The target was an archaeal DUF3368 domain-containing protein.

Target sequence: MKKYLAVSNAGPLIHLSKVSLLFLLRKLYGKVAVPLEVKVEVVDKGKEKGFLDAYIVEEAIGNWIEIVRVEIPSRLAEISEGIGLKKAEAKVIYFAFKNNITALLDDLPARDLARRLGVKVRGSLGVIVESLKNGFISKKEALKAVDDLSDIMYLSVDVYRLVKREIENFRF

Starting nanobody (VHH) binder, numbered sequentially along the chain: QVQLQESGGGLVQAGGSLRLSCAASGNTLGVRPKGWYRQAPGKEREFVAGISWHGAYYADSVKGRFTISRDNAKNTVYLQMNSLKPEDTAVYYCAAGRGKGGDNYWGQGTQVTVSS

This is the structural model for those sequences.
């Protein structure tokens, strides 16, 4: 049994917290790994700015989100830096690759790189859809969540419509 | 237009209790997290308590003494403050999570003064 089923970057933590759906990560994955650099971005810097989501994530860290220290090979660090990948993103992707677990990522360039490396990727919208499929939320709740996420994160019109259609058409 | 209005502040003796209310008006903030911050004279504003659909969370300095709750039908958040200490004296601000940009919506504040 793997200790973690997912490792998260800042985007999904912030976005799901802002719509009060962070708990879905616990329901889908149990314990979620978060690199220290991600915790600094979300919790430490978020608290400096007074963001409520920082305190929500901090509370989860004391419970079902676990901080992990990730060391990446120096060759991978150099490559990541050369293509402009943030240190935290590189650590999320590498941890997911090393442990063969899902990377939780909302940023399109990071998602694309992870997929090219054969890493399973899921974003905040994917968390909503998977939660519906597992019966953790209703169709009505899932549709509302997508609308709420559209208010706080970038969603192209095509992605928005595709996700809403998938939810509307979901059957047992 | 979202507006947050605090009420329930006042003067109380140490060991006493107060209940603060924060009513939201204008646009709905239903699923978004809500919370309380406070600012004492000469100090930075600090987090006190927050609430989301999943639960409540507290600053260490108030755990066991303060309880945050909500009434979604009234679009109102409450802070029950028990066993008050002079160190709790501050302006208390209601906050709600904001959309893009990250900043909270803030109320105007309500004064709580705890005398020894």
């Amino acid at each position: 049994m793997k200790k973690y089923l997912a490792v998260s970057n800042a985007g999904p933590l912030i976005h799901l917290s802002k719509v009060s759906l962070l708990f879905l990560l616990r329901k889908l994955y149990g314990k979620v790994a978060v690199p220290l650099e991600v915790k600094v971005e979300v919790v430490d810097k978020g608290k400096e700015k007074g963001f409520l989501d920082a305190y929500i994530v901090e509370e989860a860290i004391g419970n079902w989100i676990e901080i992990v220290r990730v060391e990446i090979p120096s060759r991978l660090a150099e490559i990541s830096e050369g293509i402009g990948l943030k240190k935290a993103e590189a650590k999320v992707i590498y941890f997911a690759f090393k442990n063969n677990i899902t990377a939780l990522l909302d940023d399109l360039p990071a998602r694309d790189l992870a997929r090219r490396l054969g890493v399973k990727v899921r974003g905040s919208l994917g968390v909503i859809v998977e939660s519906l499929k597992n019966g953790f939320i209703s169709k009505k709740e899932a549709l509302k969540a997508v609308d709420d996420l559209s208010d706080i994160m970038y969603l192209s019109v095509d992605v928005y419509r595709l996700v809403k259609r998938e939810i509307e058409n979901f059957r047992f | 237009q979202v507006q947050l209005q605090e009420s329930g502040g006042g003067l109380v003796q140490a060991g006493g209790s107060l209940r603060l209310s924060c009513a939201a008006s204008g646009n709905t903030l239903g699923v978004r997290p809500k919370g309380w911050y406070r600012q004492a004279p000469g100090k930075e504003r600090e987090f006190v308590a927050g609430i989301s659909w999943h639960g409540a969370y507290y600053a260490d300095s108030v755990k066991g003494r303060f309880t945050i709750s909500r009434d979604n039908a009234k679009n109102t958040v409450y802070l029950q403050m028990n066993s008050l200490k002079p160190e709790d004296t501050a302006v208390y601000y209601c906050a709600a999570g904001r959309g893009k940009g990250g900043d909270n919506y803030w109320g105007q504040g309500t004064q709580v003064t705890v005398s020894s």

All structures and changes in binding described here came from a computational model that assessed predicted interfaces, and none was measured.

## Candidate 1: Y57F

In the starting binder, Y57 of CDR2 lay against Y55, I56 and E59 on a target helix. The Y57F variant was compared with the starting design, and its predicted binding was superior, so it became the current lead.

F57 kept the contacts with target Y55 and I56 but not E59, and binder K100 lost a backbone hydrogen bond to target D151. The hydroxyl appeared dispensable on this largely hydrophobic patch, although the contacts did not explain the gain.

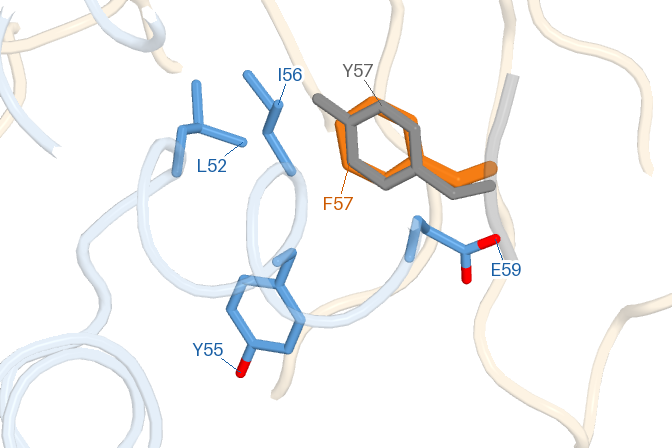
Y57F beside target L52, Y55, I56 and E59, with the old side chain in gray, the new one in orange and target residues in blue. Here and below, any dashes link polar atoms that lie close in one sampled model; a bond that most other predictions lack is treated as absent in the text.

## Candidate 2: S52L

Binder S52, also in CDR2, made only glancing contact with target S20 and I56. S52L weakened the predicted binding, and serine was retained.

The leucine packed against target I56, and binder K100 gained contact with target Y154. The added packing brought no net benefit, possibly because a small polar residue suited this edge of the interface better than a bulky hydrophobic one.

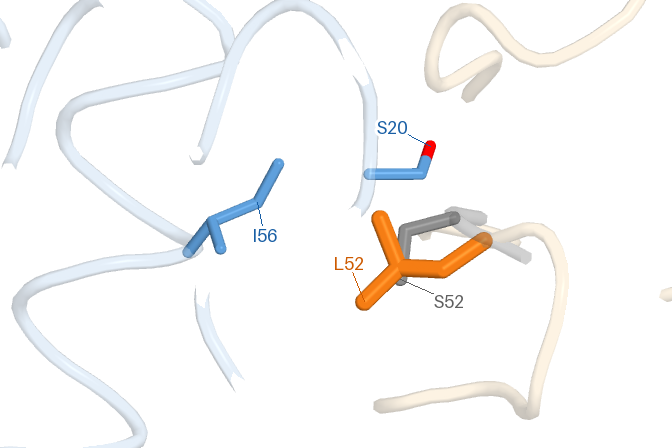
S52L with target S20 and I56.

## Candidate 3: S52G/K100R

This candidate combined another substitution at binder S52 with one at CDR3 K100, which rested on target D151, I152 and M153. The variant was predicted to lose much of its affinity, and neither substitution was kept.

G52 only grazed target S20, while R100 lay against target I152, M153 and Y154 and no longer packed on D151. Glycine may have loosened CDR2, or the larger guanidinium group may have fitted poorly, but the two effects could not be separated.

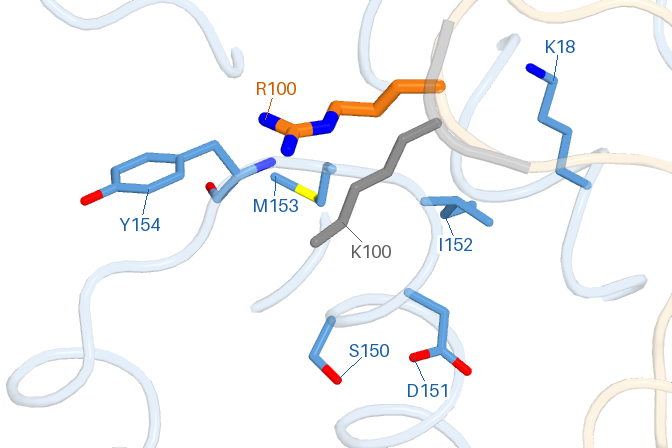
K100R with target K18, S150, D151, I152, M153 and Y154.

## Candidate 4: G102R

G102 in the binder's CDR3 had no side chain and only brushed target F51. Set against the current lead, the G102R variant showed superior modelled binding and replaced it.

The arginine packed against target I14 and F51, hydrogen-bonded to the backbone of V42 and formed a salt bridge with D53. Backbone hydrogen bonds also appeared from binder W53 to target S20 and from binder R98 and G101 to target K18, while binder K100 lost its packing on target D151 and M153. Arginine probably suited the site because its aliphatic stem could cover hydrophobic surface while its charged tip reached a carboxylate and a backbone carbonyl.

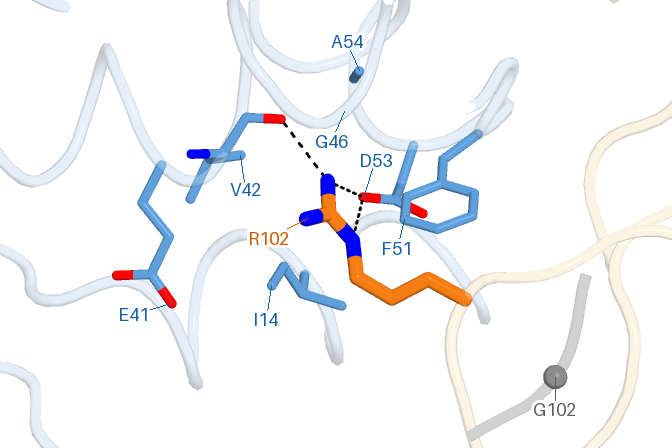
G102R with target I14, E41, V42, G46, F51, D53 and A54, the old binder superimposed on the new pose.

## Candidate 5: G97Q/D103N

Both positions lay in the binder's CDR3, where G97 was in marginal contact with target L52 and D103 with target F51. G97Q/D103N strengthened the predicted binding, and both substitutions were carried into the current lead.

Q97 packed against target K18, L52 and D53 and hydrogen-bonded to both the backbone and the side chain of D53. N103 remained peripheral. Binder R32 gained packing and a salt bridge with target D148, and binder K100 regained target M153, whereas binder P33 and Y37 lost contact with target L52. The glutamine amide, able to donate and accept hydrogen bonds, was a plausible source of the gain. Removing the negative charge at position 103 may also have helped, and neither substitution was tested alone.

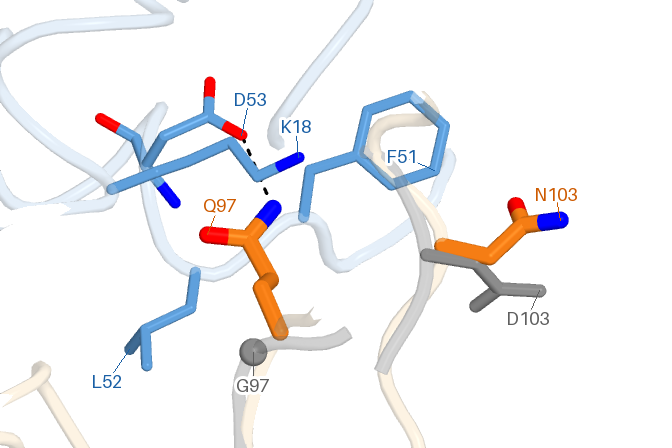
G97Q/D103N with target K18, F51, L52 and D53.

## Candidate 6: R102Y/N103D

In the current lead, binder R102 packed on target I14 and F51, hydrogen-bonded to the E41 and V42 backbone and paired with D53, while binder N103 skimmed target F51. The R102Y/N103D variant was predicted to lose a great deal of affinity and was discarded.

Y102 made only slight contact with target F51, and D103 with target K49. Binder R32 lost target D148, while binder P33, Y37 and F47 settled against target L52. Loss of the arginine's polar network was a likely cause, although the restored aspartate may have contributed.

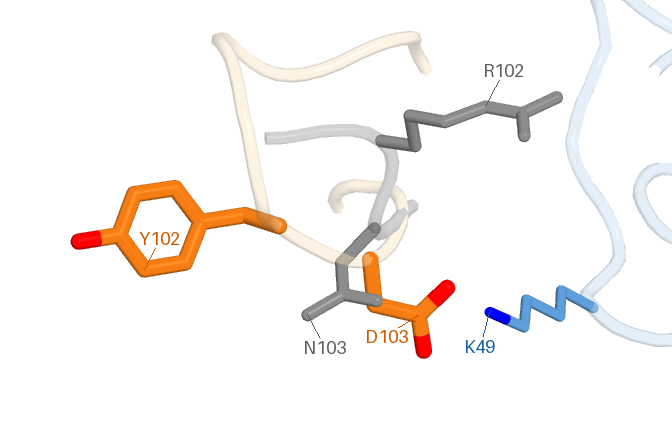
R102Y/N103D with target K49, the old binder superimposed on the new pose.

## Candidate 7: R32H/R102H

Two binder arginines were replaced: R32 in CDR1, which formed salt bridges with target D148 and D151, and R102, which reached target D53 and its surroundings. The variant's computed binding was inferior to that of the current lead, which stayed in place.

H32 hydrogen-bonded to the backbone of target K18, and H102 kept only the packing on target F51. Histidine is shorter than arginine and mostly uncharged at neutral pH, which probably explained why the salt bridges disappeared at both sites. The share of the loss due to each substitution was unresolved.

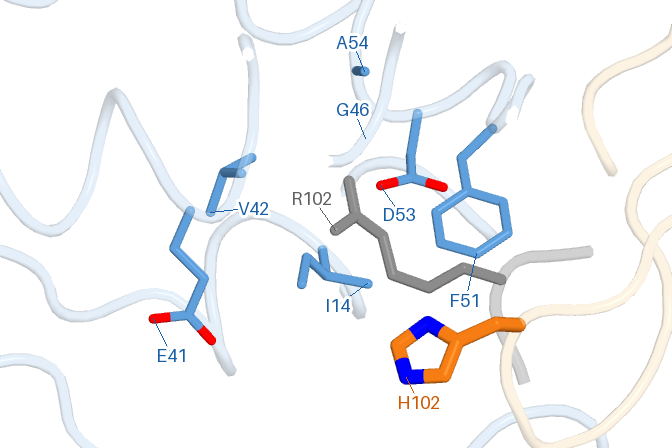
R102H with target I14, E41, V42, G46, F51, D53 and A54.

## Candidate 8: P33M

P33 in the binder's CDR1 rested on target I56. P33M made the predicted binding far weaker, and proline was retained.

The methionine packed against target K18 and L52 instead. Despite new contacts from binder Y37 and F47 to target L52, and from binder S52 to target S20, several others were lost: the backbone hydrogen bond from binder V31 to target S20, and the packing of binder H54 on target F23 and binder F57 on target E59. These scattered changes suggested that the compact, rigid proline helped to hold CDR1 in shape and seat the neighbouring loop.

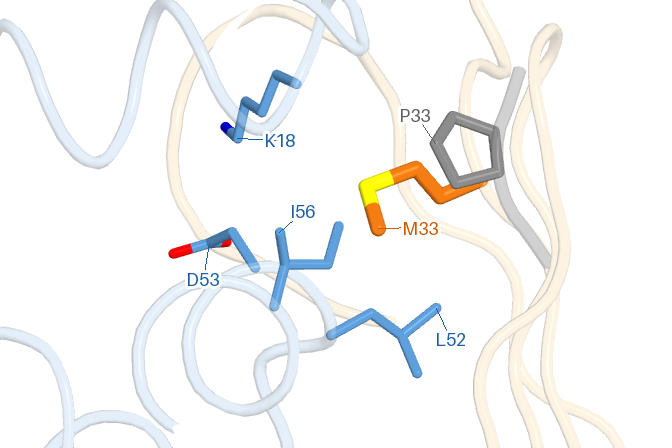
P33M with target K18, L52, D53 and I56, the old binder superimposed on the new pose.

## Candidate 9: K100S

Binder K100 hydrogen-bonded to the backbone of target S150 and lay against M153 and Y154. The K100S variant was predicted to keep about the same affinity, and the current lead was unchanged.

The serine made only light contact with target K18, D151 and I152. The lysine's interactions therefore seemed to add little net binding, perhaps because immobilizing a long, flexible side chain offset their benefit.

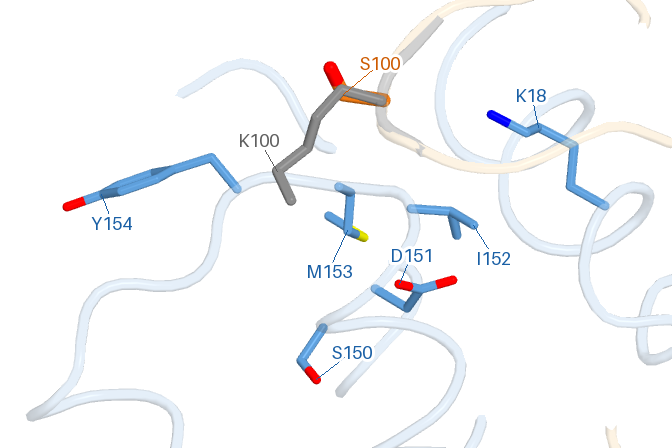
K100S with target K18, S150, D151, I152, M153 and Y154.

## Candidate 10: F57Y

This substitution restored the original tyrosine at binder F57, which by now packed on target Y55, I56 and E59. In the model, the variant's binding was essentially indistinguishable from that of the current lead, and phenylalanine stayed.

Y57 contacted target I56 and E59 but no longer Y55. The advantage of phenylalanine in candidate 1 did not recur, suggesting that it depended on the rest of the interface.

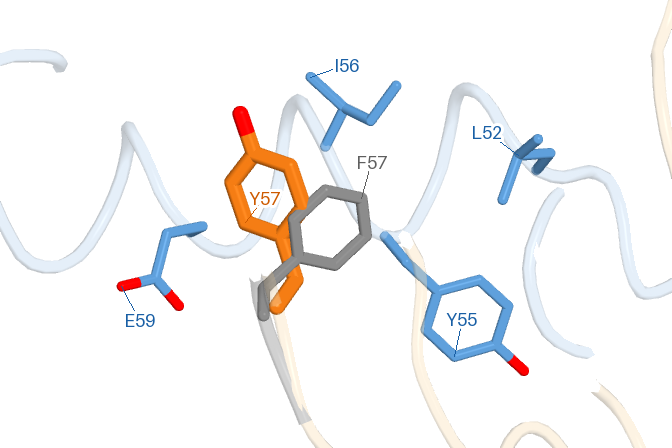
F57Y with target L52, Y55, I56 and E59.

## Candidate 11: R102V

Binder R102, with its contacts to target I14, E41, V42, F51 and D53, was here replaced on its own. R102V made the modelled binding much weaker and was not adopted.

The valine only grazed target F51. Binder R32 lost target D148, and binder Q97 lost its hydrogen bond to the target D53 backbone. New packing on target L52 by binder P33, Y37 and F47 did not compensate. This candidate isolated the importance of the arginine, whose reach and charge apparently also steadied contacts elsewhere.

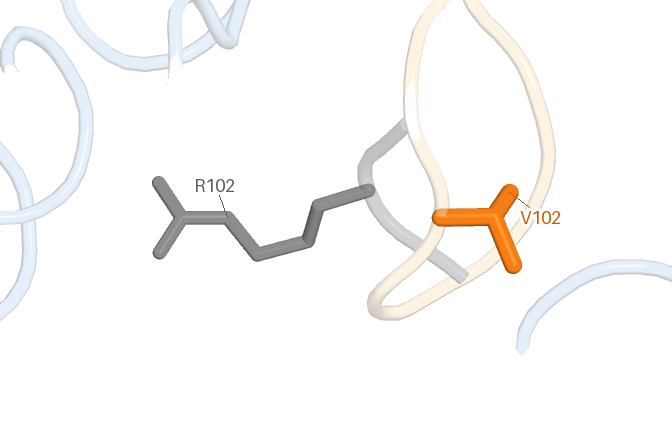
R102V, with the old binder superimposed on the new pose and no target residue near enough to be drawn.

## Candidate 12: P33S/G99L

Binder P33 lay on target I56, and G99 in CDR3 made a backbone hydrogen bond to target K18. A large loss of affinity was predicted for P33S/G99L, and both substitutions were dropped.

S33 packed on target L52 instead, while L99 kept the backbone bond and added packing on target D148 and I152. Binder V31 lost its hydrogen bond to target S20, as it had with P33M. Binder R32 lost its packing on target D148 and its salt bridge with D151. A less rigid CDR1 and crowding of R32 by the leucine were both plausible causes.

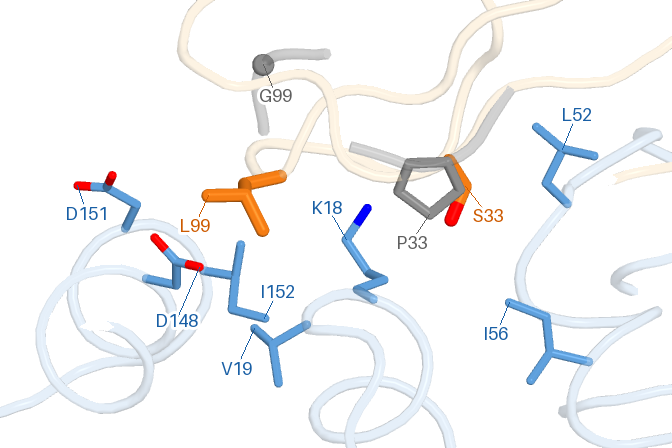
P33S/G99L with target K18, V19, L52, I56, D148, D151 and I152, the old binder superimposed on the new pose.

## Candidate 13: F57M

The ring of binder F57, lying on target Y55, I56 and E59, was exchanged for a flexible thioether side chain. Predicted binding of the F57M variant was comparable to that of the current lead, which was retained.

M57 packed on the same residues, and binder P33 gained contact with target L52. The position appeared to accept a sizeable hydrophobic side chain whether or not it was aromatic.

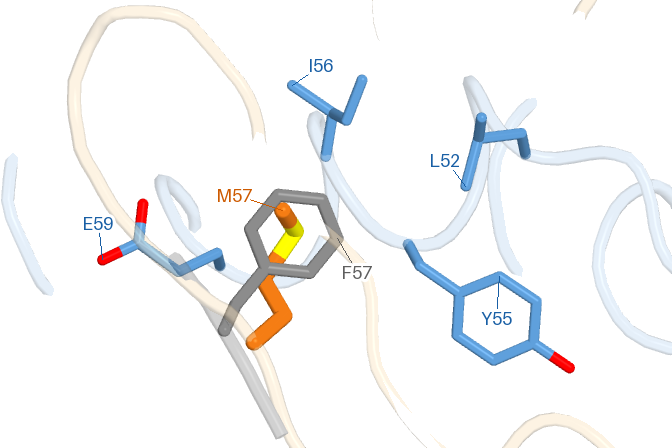
F57M with target L52, Y55, I56 and E59.

## Candidate 14: S52I/R102S

Binder S52 lightly touched target S20, while binder R102 engaged target I14, F51, D53 and the backbone of E41 and V42. S52I/R102S sharply weakened the predicted binding, and neither substitution was carried forward.

I52 packed on target S20 and I56, but S102 kept only a trace of contact with target F51, and binder R32 again lost target D148. Given candidate 11, removing the arginine may have been enough to explain the result. The isoleucine could have added a penalty, as leucine had at that position.

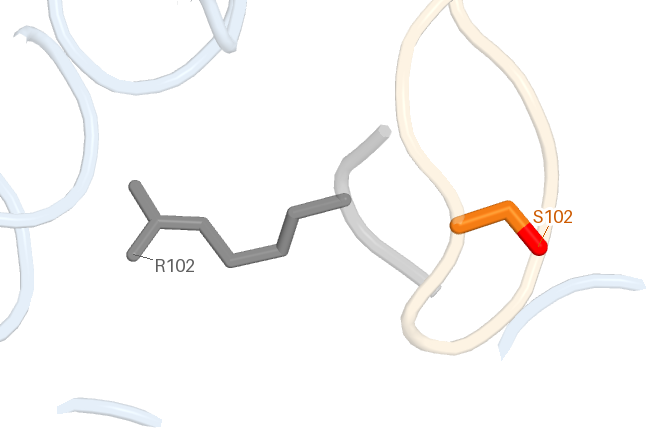
R102S, with the old binder superimposed on the new pose and no target residue within drawing range.

## Candidate 15: G99H

Binder G99, which hydrogen-bonded to target K18 through its backbone, was substituted alone. The G99H variant was predicted to lose affinity, and glycine was kept.

H99 preserved the backbone bond and packed on target D151, but binder R32 lost its salt bridges to both target D148 and D151. Leucine here had also been accompanied by disrupted R32 contacts, suggesting that a bulky side chain at position 99 competed with the arginine for this acidic patch.

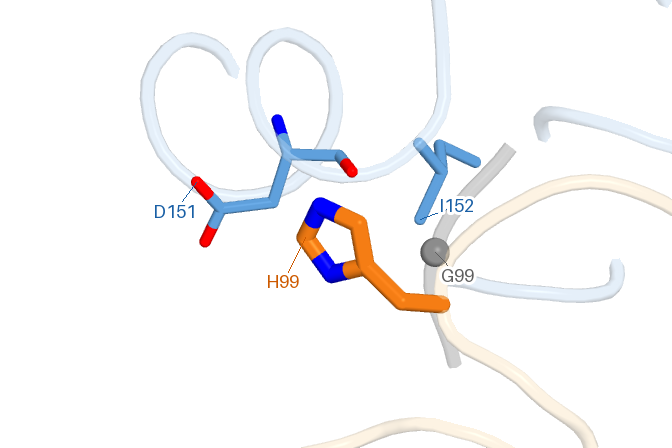
G99H with target D151 and I152.

## Final design and target preferences

The best design overall was candidate 5, carrying Y57F/G97Q/G102R/D103N. Its predicted binding was far stronger than that of the starting nanobody, and its interface was modelled with confidence.

Final sequence: QVQLQESGGGLVQAGGSLRLSCAASGNTLGVRPKGWYRQAPGKEREFVAGISWHGAFYADSVKGRFTISRDNAKNTVYLQMNSLKPEDTAVYYCAAQRGKGRNNYWGQGTQVTVSS

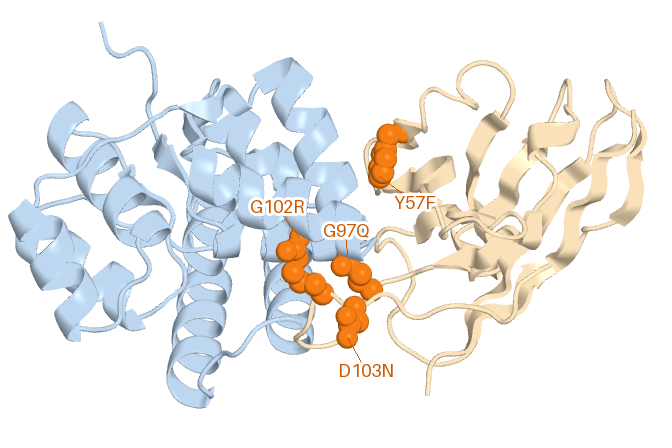
The final complex, with the target in pale blue, the binder in pale orange and the side chains that differ from the start as orange spheres.

The predictions most clearly favored arginine at binder position 102, long enough to pack on target I14 and F51 while bonding to D53 and the E41 and V42 backbone. They also favored glutamine at binder 97, engaging target D53, together with asparagine at 103, although these were assessed only as a pair. Arginine at binder 32 appeared to suit the acidic target residues D148 and D151, but it was never replaced alone.

Binder 57 accepted phenylalanine, tyrosine or methionine against the target helix bearing Y55, I56 and E59, and binder 100 tolerated serine in place of lysine. Untested parts of the modelled interface included binder Y37 and F47 on target Y55, binder H54 on target F23, and hydrogen bonds to target K18, S20 and G50.

The predictions favored keeping proline at binder 33, serine at 52 and glycine at 99. They argued against short or uncharged residues at 102, and against adding bulk at 33, 52 or 99, where extra local packing came with weaker modelled binding.